Engineer: The target is a bacterial Roadblock/LAMTOR2 domain-containing protein: MEKIQQILKNLSQELPGYVAGAIVEGEEGLTVVEERKVPDIDVQISAAYSVESLKFQERIVSSLNSSDKPKFILSISNNYLIITQPINNSNFYLHIITNREKSSLGIIIALLSRYEQILNKAISDWVL

The starting binder is a nanobody: EVQLVESGGGLVQAGGSLRLSCVASGIGANLDAMAWYRQPPGNERDWVATILDDILIYADSVKGRFTVSRDNAKNTLYLQMNSLEPEDTATYYCWDRDHVIWGQGTLVTVSS

In silico complex, binder last:
């Protein structure tokens, strides 16, 4: 748990435009760990809805190819880029909110790919 | 086992320059996803800069003054620090994101 919190804190500093982030348990959409740079943003609410949206995407993708899985959901609003992705081989999701004007989708994807790998290992060690 | 060793810290006057080195060693060591952090006296570690493959990202407080580079032949990450200010006084750490390993740190003191 402490290691997972530290990893999310490091991500919060490195990711340009970071607003808030959470590690979310996928069964009920419960936030396990969060890190807010903007305290007014309730990342728990956005995370819960985003995990539900990803579950729906899993059904859509599965209907196209039963062995296929979605990589992530990207939501673009006027002010935000919001990304939710599975942490592979776990029942957890990484949920990130960024300021749209201060962020780059390419940088976000590159950083989150590396952080997913780190989080995957840390979660595996924690739940064993 | 990957190990990181920082060096190059010391005392420097404001306006001066210093170059820090971080040598990575051990099986699996590489410089693909590295970062510099610093810990000012009495404070938490703050992010300074990231090198991720070909991407370089800097904290606003150091942008334009600090430059990250690497020499893959020597497995060494560098932090070139120019126009140093007293607020840059800290212990500087390199961090290997993929192995989740920190170095021991090197102290930089910037005097007025």
């Amino acid at each position: 748990m402490e290691k997972i919190q530290q990893i999310l804190k490091n991500l919060s500093q490195e990711l340009p435009g970071y607003v808030a982030g959470a590690i979310v348990e996928g069964e009920e959409g419960l936030t396990v760990v969060e890190e807010r740079k903007v305290p007014d943003i309730d990342v728990q609410i956005s995370a819960a809805y985003s995990v539900e949206s990803l579950k729906f995407q899993e059904r859509i993708v599965s209907s196209l190819n039963s062995s296929d899985k979605p990589k992530f959901i990207l939501s673009i609003s006027n002010n935000y880029l919001i990304i939710t992705q599975p942490i592979n081989n776990s029942n957890f999701y990484l949920h990130i909110i960024t300021n749209r004007e201060k962020s780059s989708l390419g940088i976000i994807i590159a950083l989150l790919s590396r952080y997913e790998q780190i989080l995957n290992k840390a979660i595996s060690d924690w739940v064993l | 086992e990957v190990q990181l060793v920082e060096s190059g810290g010391g005392l420097v006057q404001a306006g001066g320059s210093l170059r820090l080195s971080c040598v990575a060693s051990g099986i699996g060591a590489n410089l693909d996803a590295m970062a510099w952090y610093r810990q000012p006296p009495g404070n938490e570690r703050d992010w300074v800069a990231t090198i991720l493959d070909d991407i370089l990202i800097y904290a606003d407080s150091v942008k334009g003054r600090f430059t990250v580079s690497r020499d893959n032949a020597k497995n060494t990450l560098y932090l070139q620090m120019n126009s140093l200010e007293p607020e840059d006084t800290a212990t500087y750490y390199c961090w290997d994101r993929d192995h989740v390993i920190w170095g021991q740190g090197t102290l930089v003191t910037v005097s007025s």

Analyst: Every structure and outcome here is a computed prediction, not a measurement.

Engineer: Numbering sequentially along the nanobody, do leucine 52 to tyrosine, aspartate 53 to histidine, arginine 97 to threonine and valine 100 to isoleucine together gain affinity?

Analyst: No, predicted affinity falls sharply. At the start, binder Leu52 rests against target Ala110, Leu111 and Arg114, while binder Asp53 and Arg97 form salt bridges with target Arg114 and Glu14 respectively. This candidate has no reliable docking, and no single replacement can be blamed.

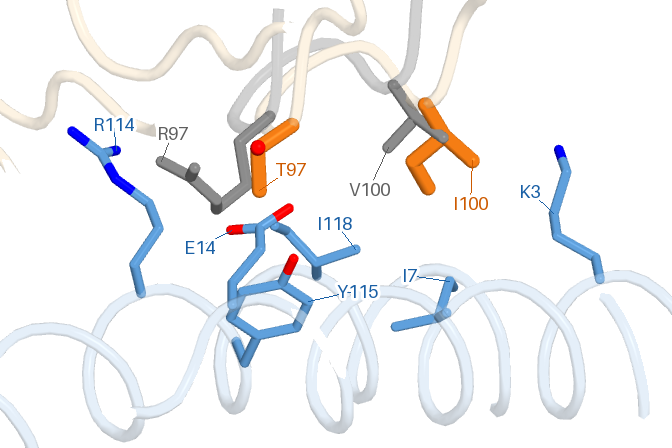
Arginine 97 to threonine and valine 100 to isoleucine near target Lys3, Glu14, Tyr115 and Ile118, with old side chains gray, new ones orange and target residues blue. Dashes in these pictures mark polar contacts in a single prediction; the discussion ignores those that don't recur across predictions.

Engineer: With aspartate 32 to phenylalanine, threonine 50 to valine, arginine 97 to serine and aspartate 98 to asparagine, would binding remain the same?

Analyst: No, it is predicted to decrease greatly. Valine lacks the hydroxyl that binder Thr50 offers target Glu14, and the charges that paired with target Glu14 and Arg114 are gone. Those combined losses may be responsible, but the new contacts are uncertain.

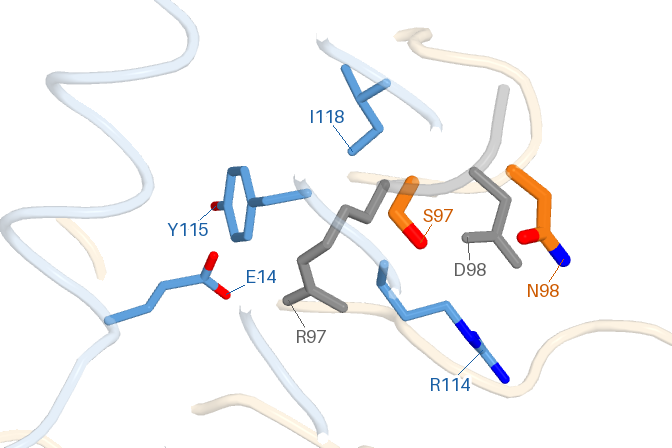
Arginine 97 to serine and aspartate 98 to asparagine, overlaid on the earlier pose near target Glu14 and Arg114.

Engineer: How does a candidate with threonine 50 to aspartate, isoleucine 55 to proline, isoleucine 57 to tryptophan and valine 100 to arginine fare?

Analyst: Far worse in the prediction, with no convincing placement. Aspartate would put a negative charge beside target Glu14, and arginine a positive one near target Lys3. Either repulsion could contribute.

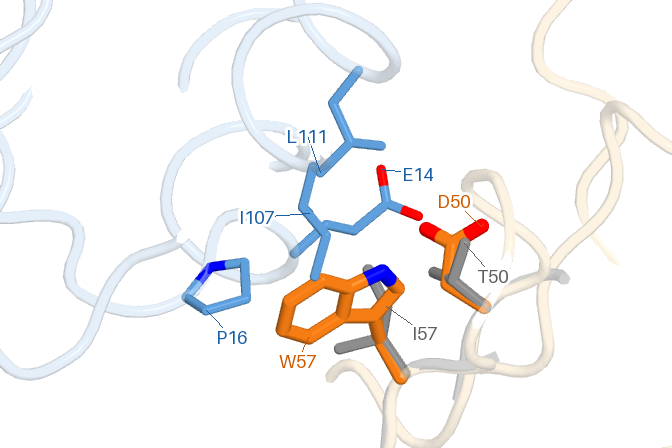
Isoleucine 57 to tryptophan and threonine 50 to aspartate, overlaid on the earlier pose near target Glu14, Pro16 and Ile107.

Engineer: Do alanine 33 to serine and aspartate 98 to serine bring a gain in affinity?

Analyst: Yes, predicted affinity improves, and this becomes the working design. Binder Ser33, in CDR1, sits against target Arg114, which alanine only grazed, while position 98 in CDR3 gives up its salt bridge to that arginine. Binder Tyr37 also gains a hydrogen bond to target Glu14. The credit belongs to the pair.

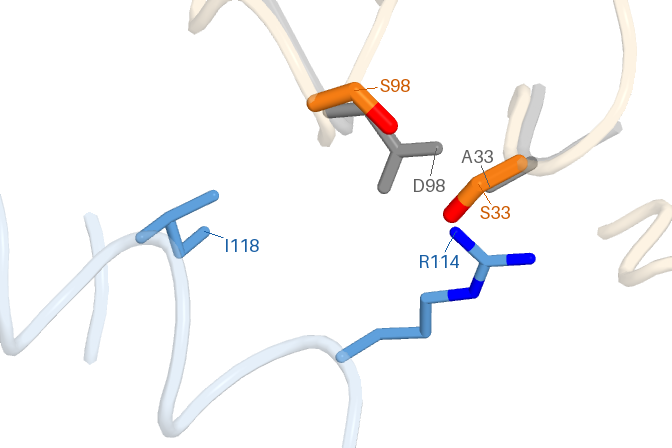
Aspartate 98 to serine and alanine 33 to serine, with target Arg114 and Ile118.

Engineer: If leucine 52 to arginine were the only difference from the working design, would binding remain the same?

Analyst: No, modelled binding drops steeply. This CDR2 leucine covers a helical patch formed by target Ala110, Leu111 and Arg114. Arginine leaves the docking unresolved, probably because it brings charge onto a largely nonpolar surface beside another positive residue.

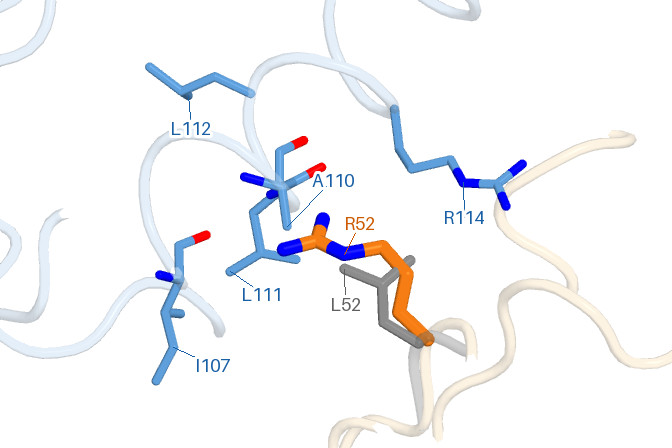
Leucine 52 to arginine, overlaid on the earlier pose near target Ala110, Leu111 and Arg114.

Engineer: Briefly, how does isoleucine 57 to valine with tryptophan 95 to serine fare?

Analyst: It is predicted to fare much worse, without a dependable complex. Both original residues only brush the target, so their contacts explain little. The large ring of binder Trp95 might support the surrounding surface, but its effect is not isolated.

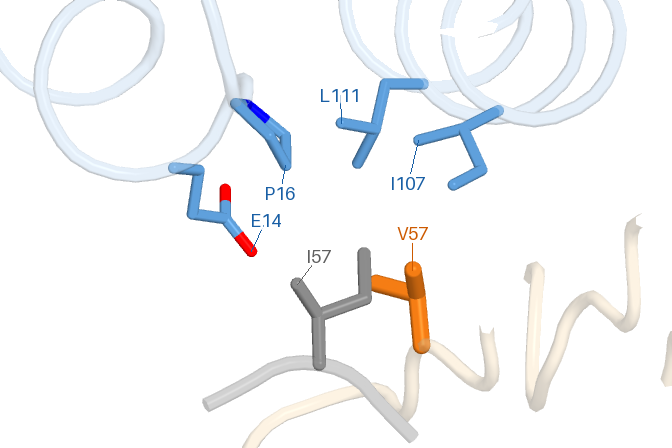
Isoleucine 57 to valine, with target Pro16, Ile107 and Leu111.

Engineer: Is arginine 97 to isoleucine a gain-of-affinity replacement?

Analyst: Yes, predicted affinity improves greatly, and it joins the working design. This CDR3 position loses its salt bridge to target Glu14 but stays against target Tyr115. Binder Trp95 gains a hydrogen bond to that tyrosine and binder Ile57 settles against target Ile107, although a backbone hydrogen bond between binder Arg45 and target Gln13 disappears. A branched hydrophobic side chain seems to suit the aromatic neighbor better than a long, charged one, even at the cost of an ion pair.

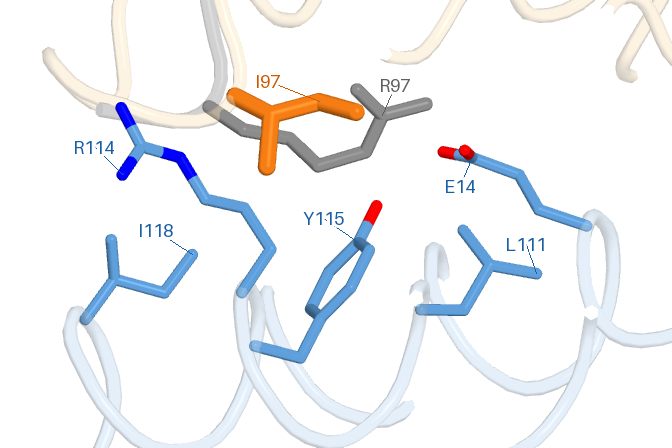
Arginine 97 to isoleucine, with target Glu14, Arg114 and Tyr115.

Engineer: Would binding stay the same with leucine 52 to aspartate and isoleucine 57 to arginine?

Analyst: No, it is expected to weaken severely, and no trustworthy arrangement emerges. Between them, the original side chains cover target Ile107, Ala110 and Leu111. Burying charges there would likely cost their hydration with little in return.

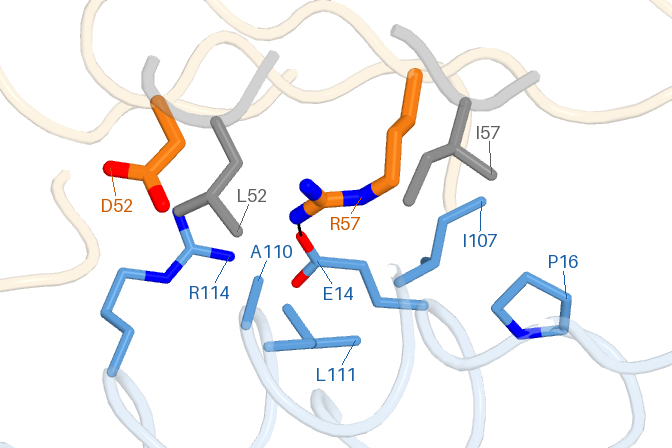
Isoleucine 57 to arginine and leucine 52 to aspartate, with target Ile107, Ala110, Leu111 and Arg114.

Engineer: How does serine 33 to alanine with isoleucine 57 to leucine compare?

Analyst: It fares about equally in the prediction, so the working design stays. Binder Ala33 still lies against target Arg114, without the hydrogen bond serine now makes. Binder Leu57 keeps contact with target Ile107 and trades Leu111 for Pro16.

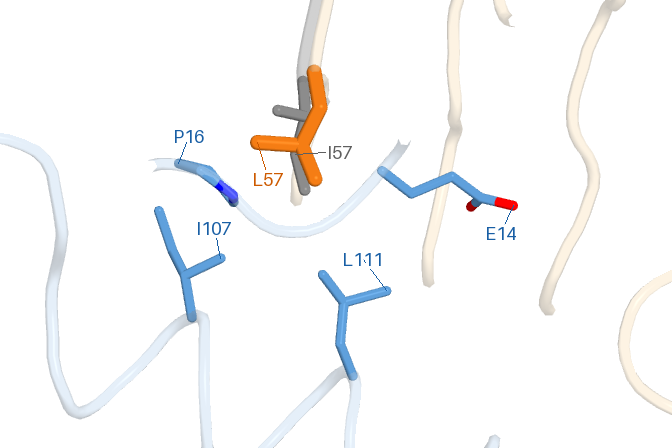
Isoleucine 57 to leucine, with target Pro16, Ile107 and Leu111.

Engineer: Is isoleucine 57 to leucine alone a gain in affinity?

Analyst: No, predicted affinity is essentially unchanged, and it is not adopted. The same trade occurs, and binder Ile55 loses its packing against target Ile107. Either isomer appears to serve. Comparison with the previous candidate also suggests that the hydrogen bond from binder Ser33 adds little.

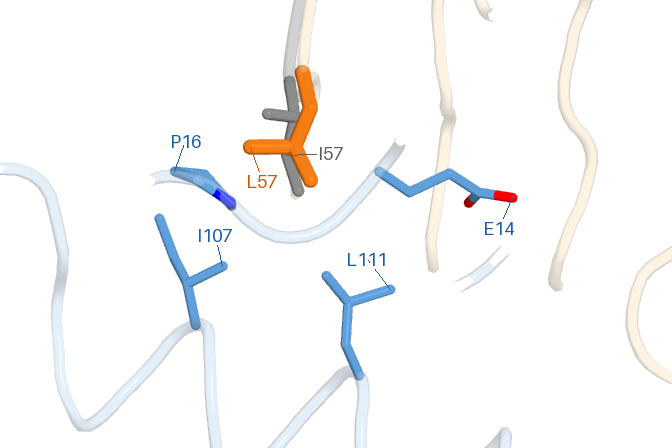
Isoleucine 57 to leucine, with target Glu14, Pro16, Ile107 and Leu111.

Engineer: If isoleucine 97 to valine were the only difference, would binding remain the same?

Analyst: No, computed binding decreases. Valine still meets target Tyr115, but binder Trp95 loses its hydrogen bond to that residue. Isoleucine's extra carbon may hold the neighboring groups in a better fit.

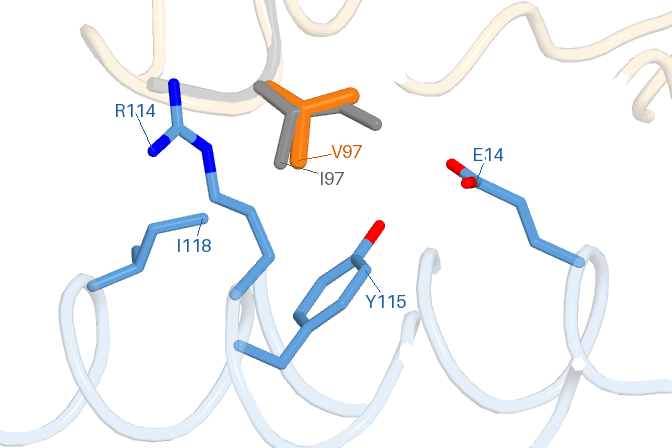
Isoleucine 97 to valine, with target Arg114, Tyr115 and Ile118.

Engineer: How do serine 33 to glycine, threonine 50 to tyrosine, leucine 52 to tyrosine and serine 98 to tryptophan fare together?

Analyst: Far worse as modelled, and the binder cannot be placed reliably. Bulky rings replace smaller groups facing target Glu14 and the helix carrying Arg114. Crowding is plausible, though there are no dependable new contacts to confirm it.

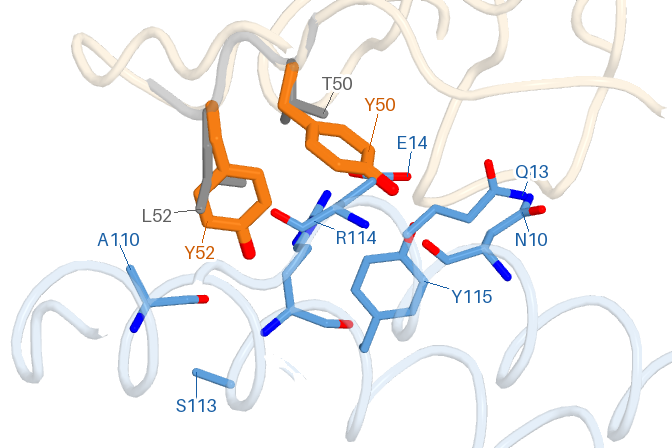
Leucine 52 to tyrosine and threonine 50 to tyrosine, overlaid on the earlier pose near target Glu14, Ala110 and Arg114.

Engineer: Do isoleucine 55 to proline and serine 98 to histidine raise affinity?

Analyst: No, they greatly reduce predicted affinity. Proline only skims target Ile107, where isoleucine made close contact, and histidine merely brushes target Gln117 and Ile118. Binder Arg45 regains its backbone hydrogen bond with target Gln13, but that does not compensate. Lost packing or a constrained CDR2 backbone could matter, as could the histidine.

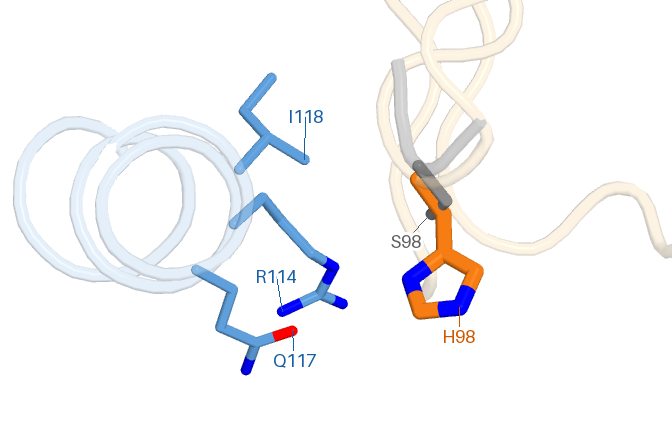
Serine 98 to histidine, with target Arg114, Gln117 and Ile118.

Engineer: With serine 33 to asparagine and threonine 50 to glycine, would binding hold steady?

Analyst: No, it is predicted to fall a long way, leaving the complex ill defined. Glycine cannot make threonine's side-chain hydrogen bond to target Glu14, and asparagine may be too large beside target Arg114. Their effects cannot be separated.

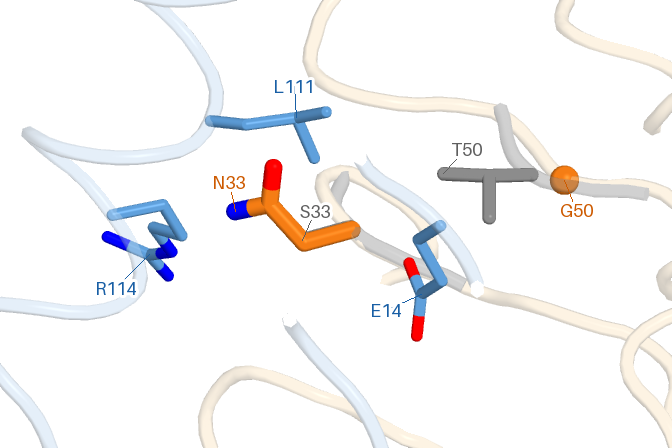
Serine 33 to asparagine and threonine 50 to glycine, overlaid on the earlier pose near target Glu14 and Arg114.

Engineer: Could you describe how alanine 35 to valine fares?

Analyst: Much worse, by prediction, with no settled docking. Binder Ala35 has only glancing contact with target Glu14, so lost contact hardly explains it. Valine's added bulk may crowd that glutamate or disturb the nanobody's own packing.

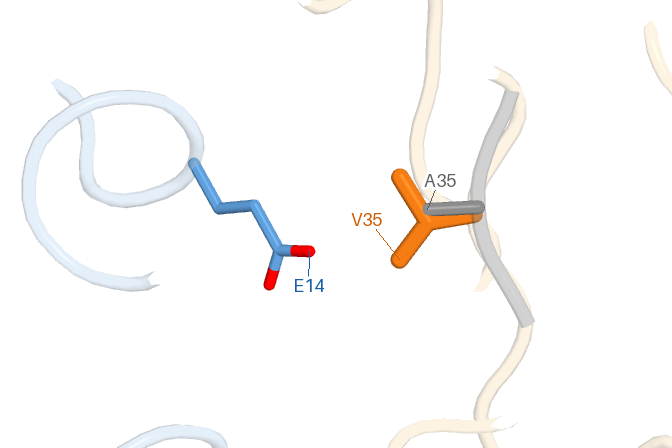
Alanine 35 to valine, with target Glu14.

Engineer: Is there an affinity gain from isoleucine 57 to leucine, serine 98 to aspartate, histidine 99 to asparagine and valine 100 to alanine?

Analyst: Yes, predicted affinity improves, and all four enter the working design. Binder Asp98 restores the salt bridge to target Arg114. Binder Ala100 keeps contact with target Ile118 but releases Lys3 and Ile7, while binder Asn99 just reaches that same Ile118. Elsewhere, binder Ile97 and Trp102 gain packing against target Arg114 and Asn10 respectively. Since the leucine was neutral alone, the CDR3 replacements probably contribute, though none is isolated.

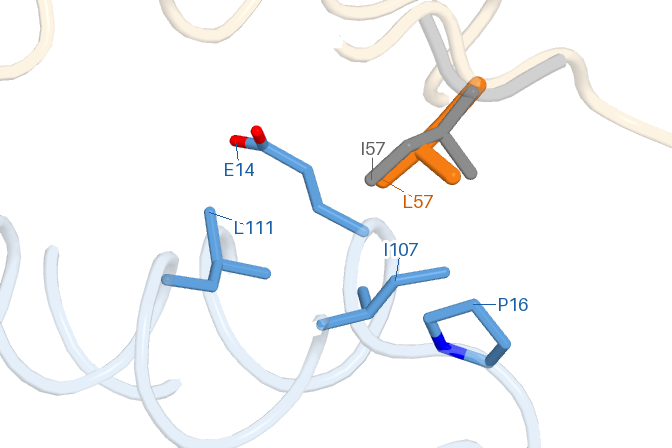
Isoleucine 57 to leucine, with target Pro16, Ile107 and Leu111.

Engineer: If leucine 52 to valine and alanine 100 to valine were the only differences, would binding remain the same?

Analyst: No, it is expected to decrease. The shorter binder Val52 scarcely reaches target Ala110, Leu111 and Arg114, and binder Ile97 loses its packing on that arginine, although binder Val100 regains target Lys3. Poorer coverage of the helix is a likely cause, but either replacement could contribute.

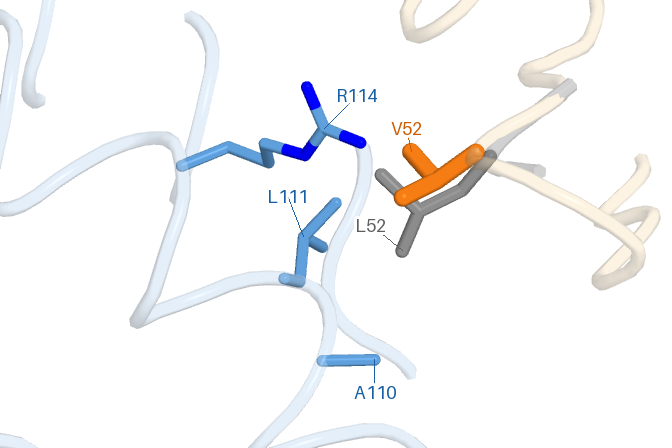
Leucine 52 to valine, with target Ala110, Leu111 and Arg114.

Engineer: Which design is best overall?

Analyst: The working design, carrying alanine 33 to serine, isoleucine 57 to leucine, arginine 97 to isoleucine, histidine 99 to asparagine and valine 100 to alanine. It is predicted to bind far better than the start, with a confidently modelled interface. Its sequence is: EVQLVESGGGLVQAGGSLRLSCVASGIGANLDSMAWYRQPPGNERDWVATILDDILLYADSVKGRFTVSRDNAKNTLYLQMNSLEPEDTATYYCWDIDNAIWGQGTLVTVSS

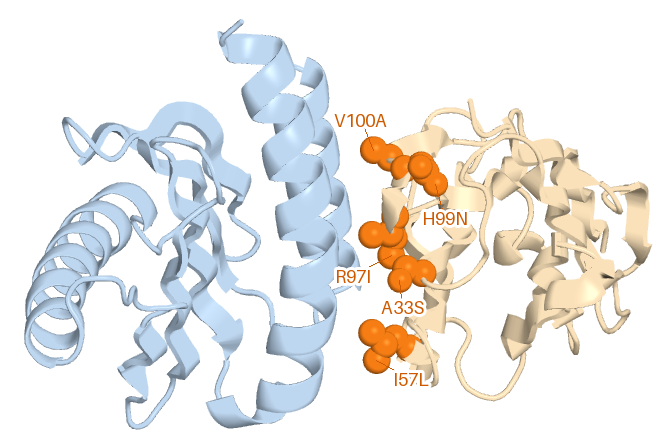
The final complex, with the target pale blue, the binder pale orange and side chains that differ from the start as orange spheres.

Engineer: What does this target want from a binder?

Analyst: The predictions favor medium-sized hydrophobic side chains along the target helix spanning Ile107 to Ile118. The clearest case is binder position 97, against target Tyr115, where isoleucine beats both arginine and valine. They also favor leucine at binder 52, over target Ala110 and Leu111, and either leucine or isoleucine at binder 57, beside target Ile107.

Polar partners surround that patch. Target Arg114 pairs with binder Asp53 and Asp98, with serine or alanine fitting at binder 33. Target Glu14 takes hydrogen bonds from binder Thr50 and Tyr37, and target Tyr115 bonds with binder Trp95. In the binder's framework, Glu44 and Trp47 engage target Lys9 and Gln13, though no candidate tests them.

The predictions argue against arginine at binder 52 and added bulk at 35. Less certainly, because those replacements came in groups, they also disfavor replacing binder Thr50 or Trp95, shortening Leu52, or putting proline at 55 or charge at 57.